# Antibody Fv mutations against a Paenibacillus DUF3006 domain-containing protein

Target, a DUF3006 domain-containing protein from Paenibacillus: MIRGVIELFECDIATIKVDDHTIEYPKHLLPIDAQVGDIVLIEGNKITLDKEATDAYKREADEAGRTEV

Starting Fv, numbered sequentially along each chain: VH: QVQLVQSGAELKKPGSSVKVSCKASGYTFTDYYMNWVKQAPGQGLEWIGRIRPRYGITHYNQDFKDKATLTVDKSTNTAYMELSSLRSEDTAVYYCARGFGFTLDDWGQGTLVTVSS VL: DIQMTQSPSTLSASVGDRVTITCKASENILILLSWYQQKPGKAPKLLIYGSYSLQTGVPSRFSGSGSGTDFTLTISSLQPDDFATYYCGQNYKGAFTFGQGTKVEVK

In silico complex, binder last:
Amino acid sequence: MIRGVIELFECDIATIKVDDHTIEYPKHLLPIDAQVGDIVLIEGNKITLDKEATDAYKREADEAGRTEV
Amino acid sequence: QVQLVQSGAELKKPGSSVKVSCKASGYTFTDYYMNWVKQAPGQGLEWIGRIRPRYGITHYNQDFKDKATLTVDKSTNTAYMELSSLRSEDTAVYYCARGFGFTLDDWGQGTLVTVSS
Amino acid sequence: DIQMTQSPSTLSASVGDRVTITCKASENILILLSWYQQKPGKAPKLLIYGSYSLQTGVPSRFSGSGSGTDFTLTISSLQPDDFATYYCGQNYKGAFTFGQGTKVEVK
């Protein structure tokens, strides 16, 4: 099972960051509700969105950004 | 419809160079990588490299980084591949191919480059 | 670079035969494998992308399967138009590599 983050969409291409490299994946083969910033889980021919991990990651980023002025 | 039209066959002497053109039509040239592929006589396919026309960014197969130079002319929707210091093992058909994600979805007709003394 | 190994190198078959060609990647490439058909004197033509998906205009007798490192192209009932050389290809880490090809020829 491989974990990635969707970094951008360009035409029918999704760029997904995976460990130490990026891959180009056909956008139309992703879940229909996939968005930039979503964490995805890839196993064989299945790609699923990990909305819980995505939401947790966004909460941690918001808390870090709110650290004292 | 997508079309990739390559320049004609070339007969070259060892040590010379050649520049092959690939004119694209039927799509937005700057949205897709242009790839180049070598096929020596009776052999399989070997990827040379690719160029992103919008930015001029290139990626080369390490085996070709000192042999091939990829450029584009955005005003004419044309990609170019220049091969330098030609040797007999450079004799091959060279294809341009449009990159779409992890695929090469449209190909030019090929350009035969023959290197002979 | 990720190496692709096809088998067999040559396959003799008759019209109507079920033909199977395999491709093995040296590392996990998910489903990011494509199959290409090439006839003598012609450019390669994309048949299948994403291991399973038929390119527009490709007959339904062609199918693909596999993920990770092991992939298969199947022609369910070989037709006269299908005698050609077939290549698998991938660019998972940015560099394209191809299998060495499988020539499907008349028995």

All structures here were predicted, and the binding outcomes were computed from their interfaces rather than measured.

## Trial 1: tyrosine in place of heavy Arg52, arginine in place of light Lys93

The pair was predicted to weaken binding, so the starting design remained the parent. Heavy Arg52 in CDR-H2 had formed a salt bridge with target Glu10, and light Lys93 in CDR-L3 had rested against target His21. The variant could not be placed reliably on the target. Losing the charge beside Glu10 was a plausible cause, though neither mutation was tested alone.

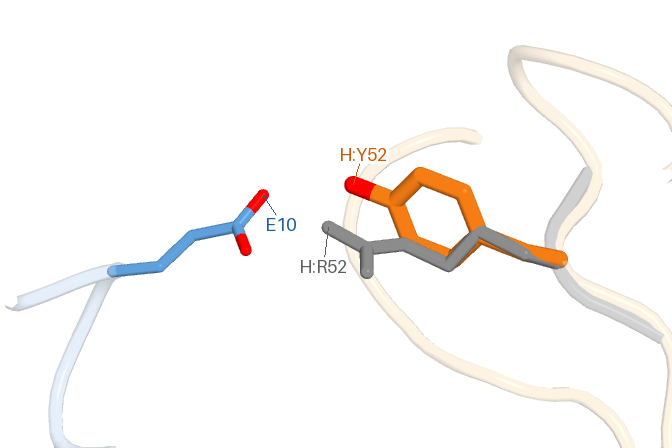
Tyrosine (orange) in place of heavy Arg52 (gray), overlaid on the parent's pose near target Glu10 (blue). In every panel, a dashed line is a polar contact in that particular model; only those that persist from model to model count as bonds in the text.

## Trial 2: phenylalanine in place of heavy Tyr33, glutamine in place of light Gly94

This variant came out ahead in the prediction and became the parent. Light Gly94 in CDR-L3 had made no lasting contact, whereas glutamine hydrogen-bonded to target Thr22 and Glu24 and lay against the latter. Either ring at heavy position 33 in CDR-H1 only grazed Glu24. An amide suits such polar partners, but its contribution could not be separated from the phenylalanine's.

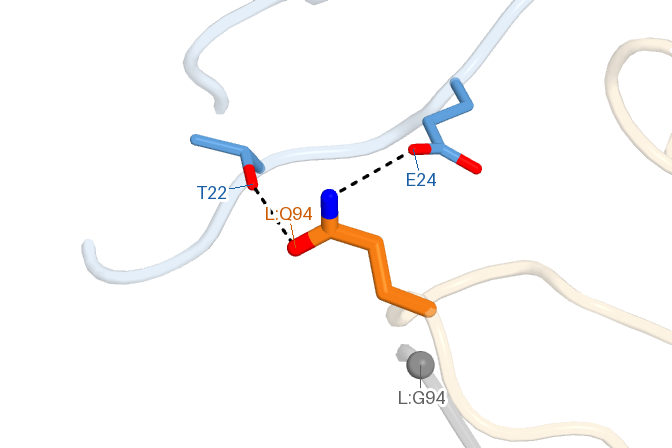
Glutamine in place of light Gly94, with target Thr22 and Glu24.

## Trial 3: isoleucine in place of light Leu30, phenylalanine in place of light Tyr52

Predicted affinity was higher, and both mutations were carried forward. In CDR-L1, isoleucine kept leucine's contacts with target Ile2 and Ile42 and added target Tyr25. In CDR-L2, phenylalanine met target Asn45 as tyrosine had. Isoleucine's branching may have fitted the hydrophobic patch better, although removing the tyrosine hydroxyl could also have mattered.

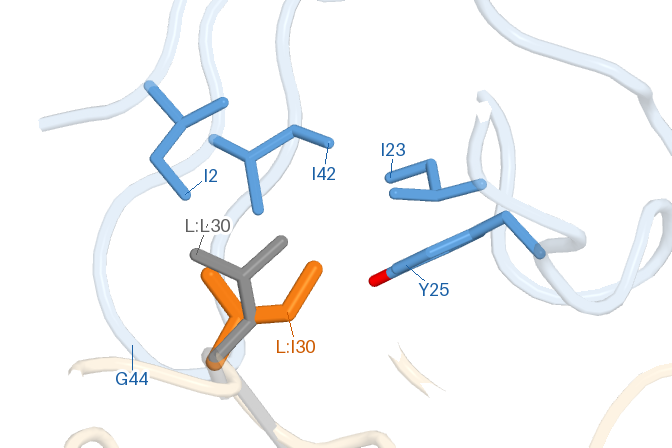
Isoleucine in place of light Leu30, with target Ile2, Tyr25 and Ile42.

## Trial 4: leucine in place of light Lys93

The mutation was predicted to be neutral and was not kept. Leucine leaned on target His21 as lysine had, and light Tyr49 gained a hydrogen bond to target His28. This CDR-L3 contact apparently needed only an aliphatic chain, with little role for the charge.

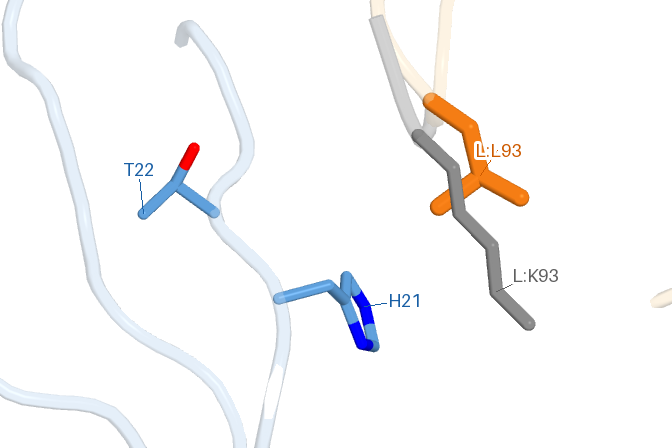
Leucine in place of light Lys93, with target His21 and Thr22.

## Trial 5: phenylalanine in place of heavy Arg52, arginine in place of light Lys93

Predicted affinity was far lower, and the parent stayed. The variant's position was too uncertain to assign contacts. Like tyrosine, phenylalanine lacks the charge for the salt bridge to target Glu10. Both trials also put arginine at light position 93, beside target His21 in the parent, so the cause remained unresolved.

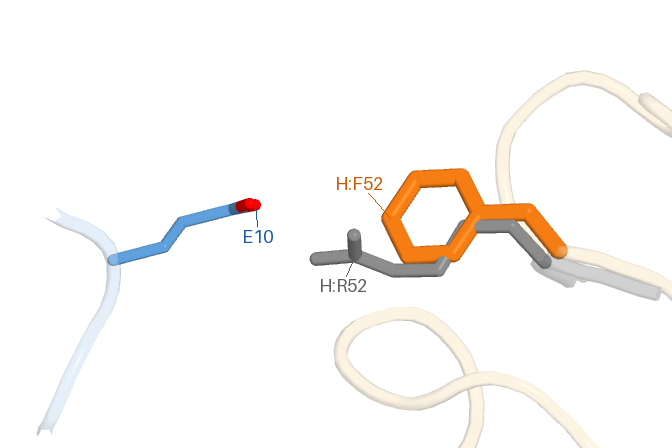
Phenylalanine in place of heavy Arg52, overlaid on the parent's pose near target Glu10.

## Trial 6: proline in place of heavy Gly101

This CDR-H3 mutation was predicted to diminish binding sharply and was dropped. Glycine had only brushed target Ile13 and Glu24, and the variant yielded no dependable pose. The loop may have needed glycine's small size or backbone freedom, both of which proline removes.

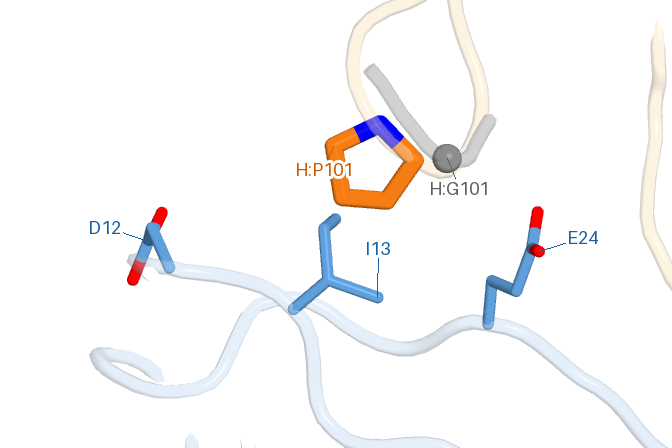
Proline in place of heavy Gly101, overlaid on the parent's pose near target Asp12, Ile13 and Glu24.

## Trial 7: proline in place of heavy Phe100

The mutation was predicted to boost binding greatly, giving a new parent. Phenylalanine in CDR-H3 had covered target Cys11, Asp12 and Ile13, while proline touched only Ile13. However, heavy Phe102 gained contact with target Glu24, and light Tyr49 formed a hydrogen bond to target His28. Proline restricts the backbone and may have held the loop in a shape that seated the surrounding residues better.

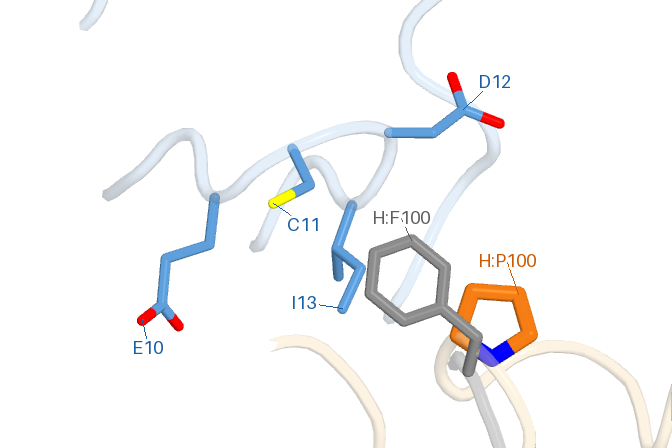
Proline in place of heavy Phe100, with target Glu10, Cys11, Asp12 and Ile13.

## Trial 8: isoleucine in place of heavy Pro100, tyrosine in place of light Leu32

The pair came out far behind in the prediction and was discarded. Heavy Pro100 had sat against target Ile13, and light Leu32 in CDR-L1 against target Tyr25, but no trustworthy pose emerged for the variant. A looser CDR-H3, crowding by the larger tyrosine, or both could have been responsible.

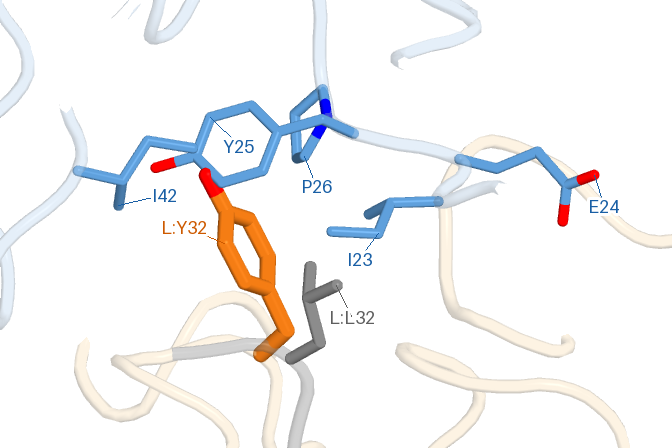
Tyrosine in place of light Leu32, overlaid on the parent's pose near target Ile23, Tyr25 and Ile42.

## Trial 9: arginine in place of light Asn91

This CDR-L3 mutation was predicted to be deleterious and was not retained. Asparagine had scarcely reached target Glu24, while arginine formed a salt bridge with it. Meanwhile heavy Phe102 lost Glu24, and heavy Tyr55 lost its hydrogen bond and packing with target Glu10. The added charge pair seemed to cost more in displaced contacts than it returned.

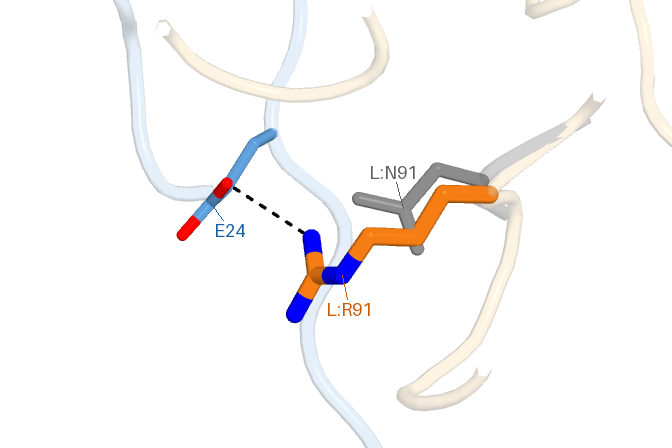
Arginine in place of light Asn91, with target Glu24.

## Trial 10: arginine in place of heavy Tyr55, isoleucine in place of heavy Phe102

Binding was predicted to weaken greatly, leaving the parent unchanged. Tyr55 in CDR-H2 had hydrogen-bonded to and lain against target Glu10; arginine found no stable partner despite its complementary charge. Phe102 in CDR-H3 had spanned target Glu24, Tyr25 and Pro26, but isoleucine reached only Pro26. Either loss could have contributed, and new packing of heavy Arg52 against Glu10 evidently did not compensate.

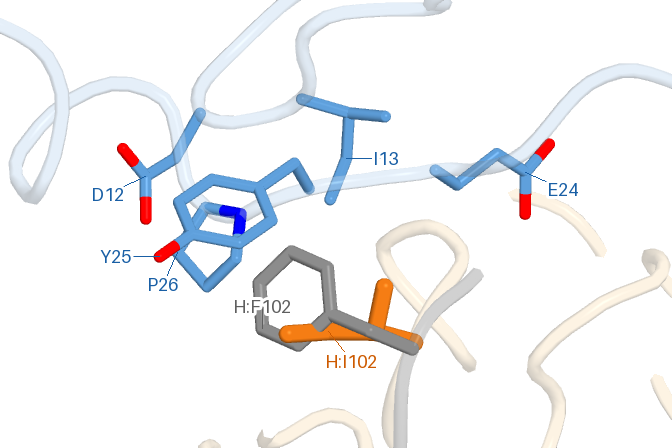
Isoleucine in place of heavy Phe102, with target Glu24, Tyr25 and Pro26.

## Trial 11: histidine in place of light Tyr49

Predicted affinity was lower, so this framework tyrosine stayed. Histidine preserved both the hydrogen bond and the packing with target His28, so the local contacts did not explain the result. Farther away, heavy Tyr55 lost packing with target Glu10 and light Gln94 with target Thr22, perhaps reflecting a subtle change in fit.

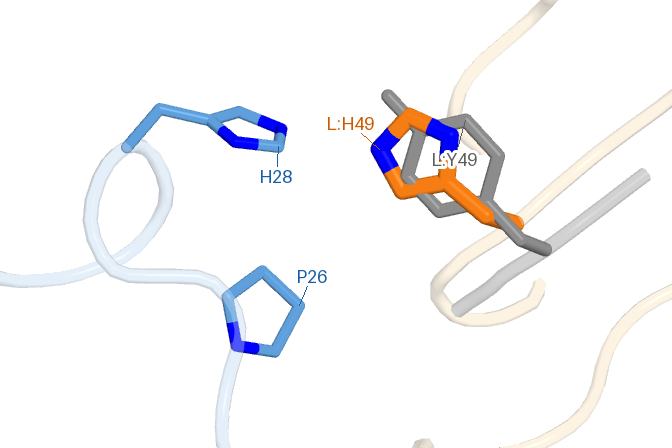
Histidine in place of light Tyr49, with target Pro26 and His28.

## Trial 12: alanine in place of heavy Gly101, leucine in place of heavy Phe102

Together these CDR-H3 mutations were predicted to be strongly deleterious, and neither was kept. Alanine pressed against target Ile13 and Glu24, where glycine had only skimmed Glu24, but heavy Pro100 lost Ile13. Leucine retained target Pro26 and gave up Glu24 and Tyr25. The added methyl may have displaced its neighbour while leucine covered less than the ring had; the two effects were not isolated.

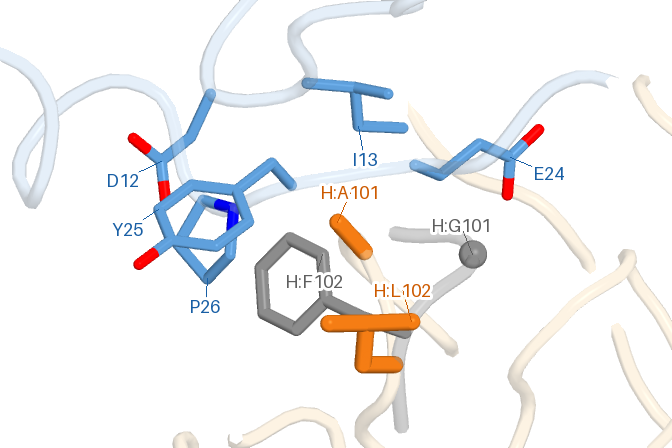
Alanine in place of heavy Gly101 and leucine in place of heavy Phe102, with target Ile13, Glu24, Tyr25 and Pro26.

## Trial 13: isoleucine in place of light Tyr49, leucine in place of light Tyr92

The variant came out behind in the prediction and was set aside. Isoleucine touched target Leu29 instead of hydrogen-bonding to and resting on His28. In CDR-L3, leucine stayed against target His21 but lost tyrosine's hydrogen bond to it and the contact with target Ile23. The pose shifted, exchanging contacts in CDR-H3 and CDR-L1, which suggested that one or both tyrosines had helped orient the Fv.

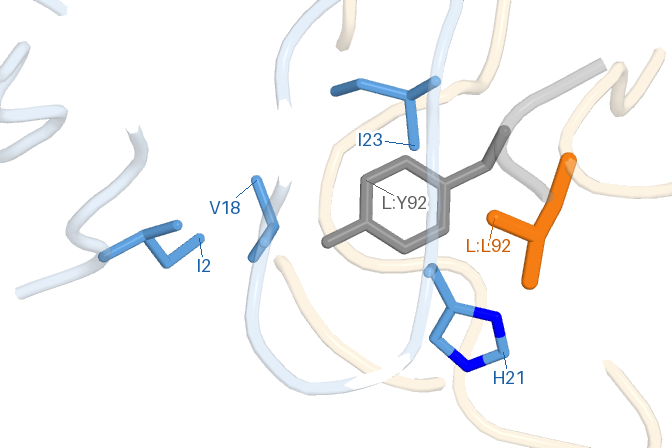
Leucine in place of light Tyr92, with target Ile2, Val18, His21 and Ile23.

## Trial 14: arginine in place of heavy Gly101

The mutation was predicted to diminish binding severely, and glycine was retained. Where glycine had hardly met target Glu24, arginine formed salt bridges with target Glu10 and Glu24, hydrogen-bonded to Thr15 and lay along Ile13. Yet heavy Tyr55 lost its hold on Glu10, and heavy Phe102 lost target Tyr25. As with proline and possibly alanine, a side chain here appeared to disturb the surrounding interface.

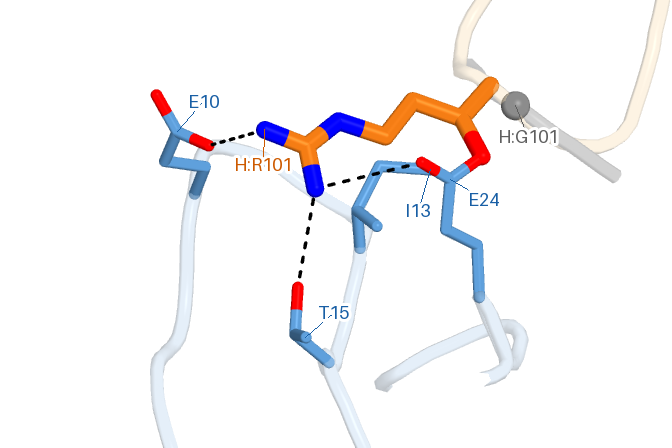
Arginine in place of heavy Gly101, with target Glu10, Ile13, Thr15 and Glu24.

## Trial 15: leucine in place of light Ile31, isoleucine in place of light Tyr92

Predicted affinity was much lower, and the pair was dropped. The Fv adopted a different pose, with light position 31 in CDR-L1 moving from target Tyr25 and Asn45 to Ile2. Light Ile92 kept target Ile23 and made a backbone-to-backbone hydrogen bond with Glu24, but lost His21. The original side chains may have anchored the parent's pose, though their separate roles were unclear.

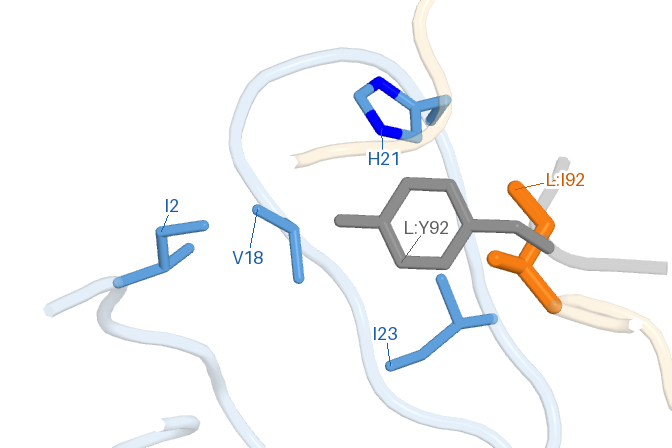
Isoleucine in place of light Tyr92, with target Ile2, Val18, His21 and Ile23.

## Trial 16: isoleucine in place of heavy Phe102

On its own, this mutation was predicted to weaken binding and was not adopted. Isoleucine held target Glu24 and Pro26 but missed Tyr25. Heavy Tyr32 gained contact with target Cys11, while heavy Tyr55 lost target Glu10 and light Gln94 lost packing with Glu24. Every aliphatic replacement here had lost Tyr25, suggesting that the ring's reach mattered.

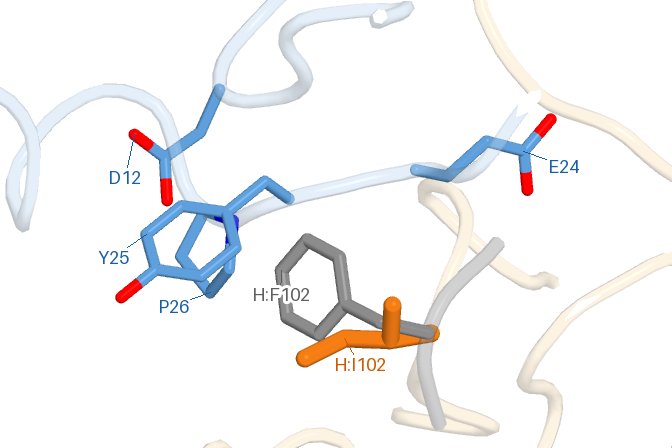
Isoleucine in place of heavy Phe102, with target Asp12, Glu24, Tyr25 and Pro26.

## Trial 17: tryptophan in place of heavy Asp31, tryptophan in place of light Tyr92

This variant came out far behind in the prediction, and the parent stood. In CDR-H1, tryptophan touched target Cys11 just as aspartate had. In CDR-L3, tryptophan kept target Ile23 and gained Ile2 but lost His21. Heavy Tyr55 also lost target Glu10, and heavy Phe102 lost target Glu24. Each replacement of light Tyr92 had forfeited the His21 hydrogen bond, a plausible shared cost, though each came with another mutation.

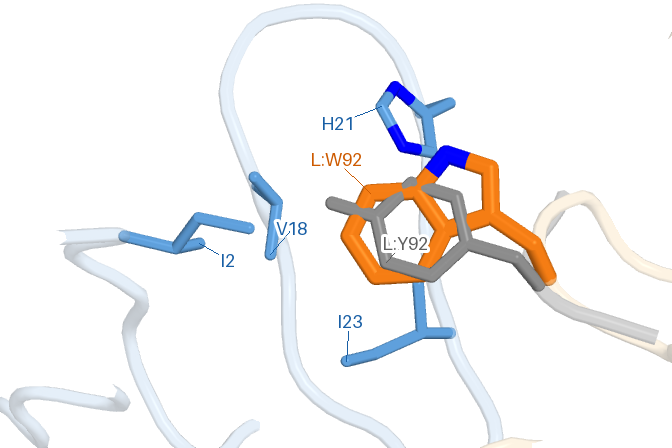
Tryptophan in place of light Tyr92, with target Ile2, Val18, His21 and Ile23.

## The resulting design

The best design was the one from trial 7: VH: QVQLVQSGAELKKPGSSVKVSCKASGYTFTDYFMNWVKQAPGQGLEWIGRIRPRYGITHYNQDFKDKATLTVDKSTNTAYMELSSLRSEDTAVYYCARGPGFTLDDWGQGTLVTVSS VL: DIQMTQSPSTLSASVGDRVTITCKASENIIILLSWYQQKPGKAPKLLIYGSFSLQTGVPSRFSGSGSGTDFTLTISSLQPDDFATYYCGQNYKQAFTFGQGTKVEVK

It carried heavy Phe33 and Pro100 with light Ile30, Phe52 and Gln94. Together, these mutations were predicted to strengthen binding greatly over the start, and the interface was modelled with moderate confidence.

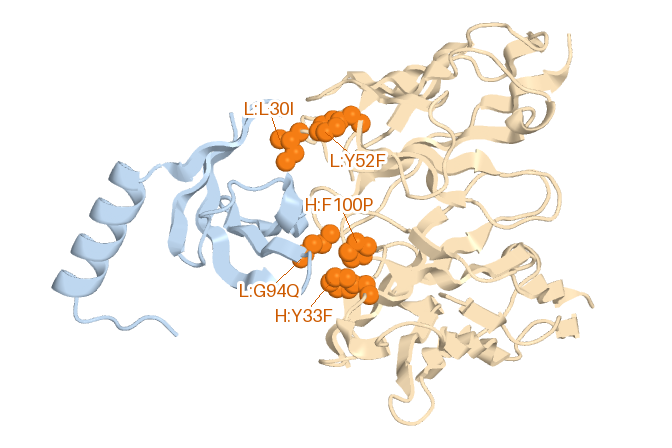
The final complex, with the target pale blue, the Fv pale orange and side chains that differ from the start as orange spheres.

## What the predictions favored

Around target Glu10 and Glu24, the favored design had well-placed positive charges and hydrogen-bond donors. Heavy Arg52, Arg54 and Tyr55 engaged Glu10, while heavy Arg50 and light Gln94 engaged Glu24, with heavy Phe33 alongside. In heavy CDR-H3, the predictions favored proline at 100 against target Ile13, glycine at 101, and an aromatic ring at 102 across target Glu24, Tyr25 and Pro26.

On the light chain, aliphatic Ile30, Ile31 and Leu32 gathered around target Tyr25, and tyrosines were favored at 49 and 92, hydrogen-bonding to target His28 and His21 respectively. Light position 93 accepted lysine or leucine.

The predictions argued against replacing heavy Gly101, removing the ring at heavy 102, or putting histidine at light 49. On the less certain evidence of paired mutations, they also disfavored replacing heavy Arg52, heavy Tyr55 or light Tyr92. Extra arginines at light 91 or heavy 101 lowered predicted affinity despite forming salt bridges, so the predictions favored preserving the existing contacts around the target's glutamates over adding charge.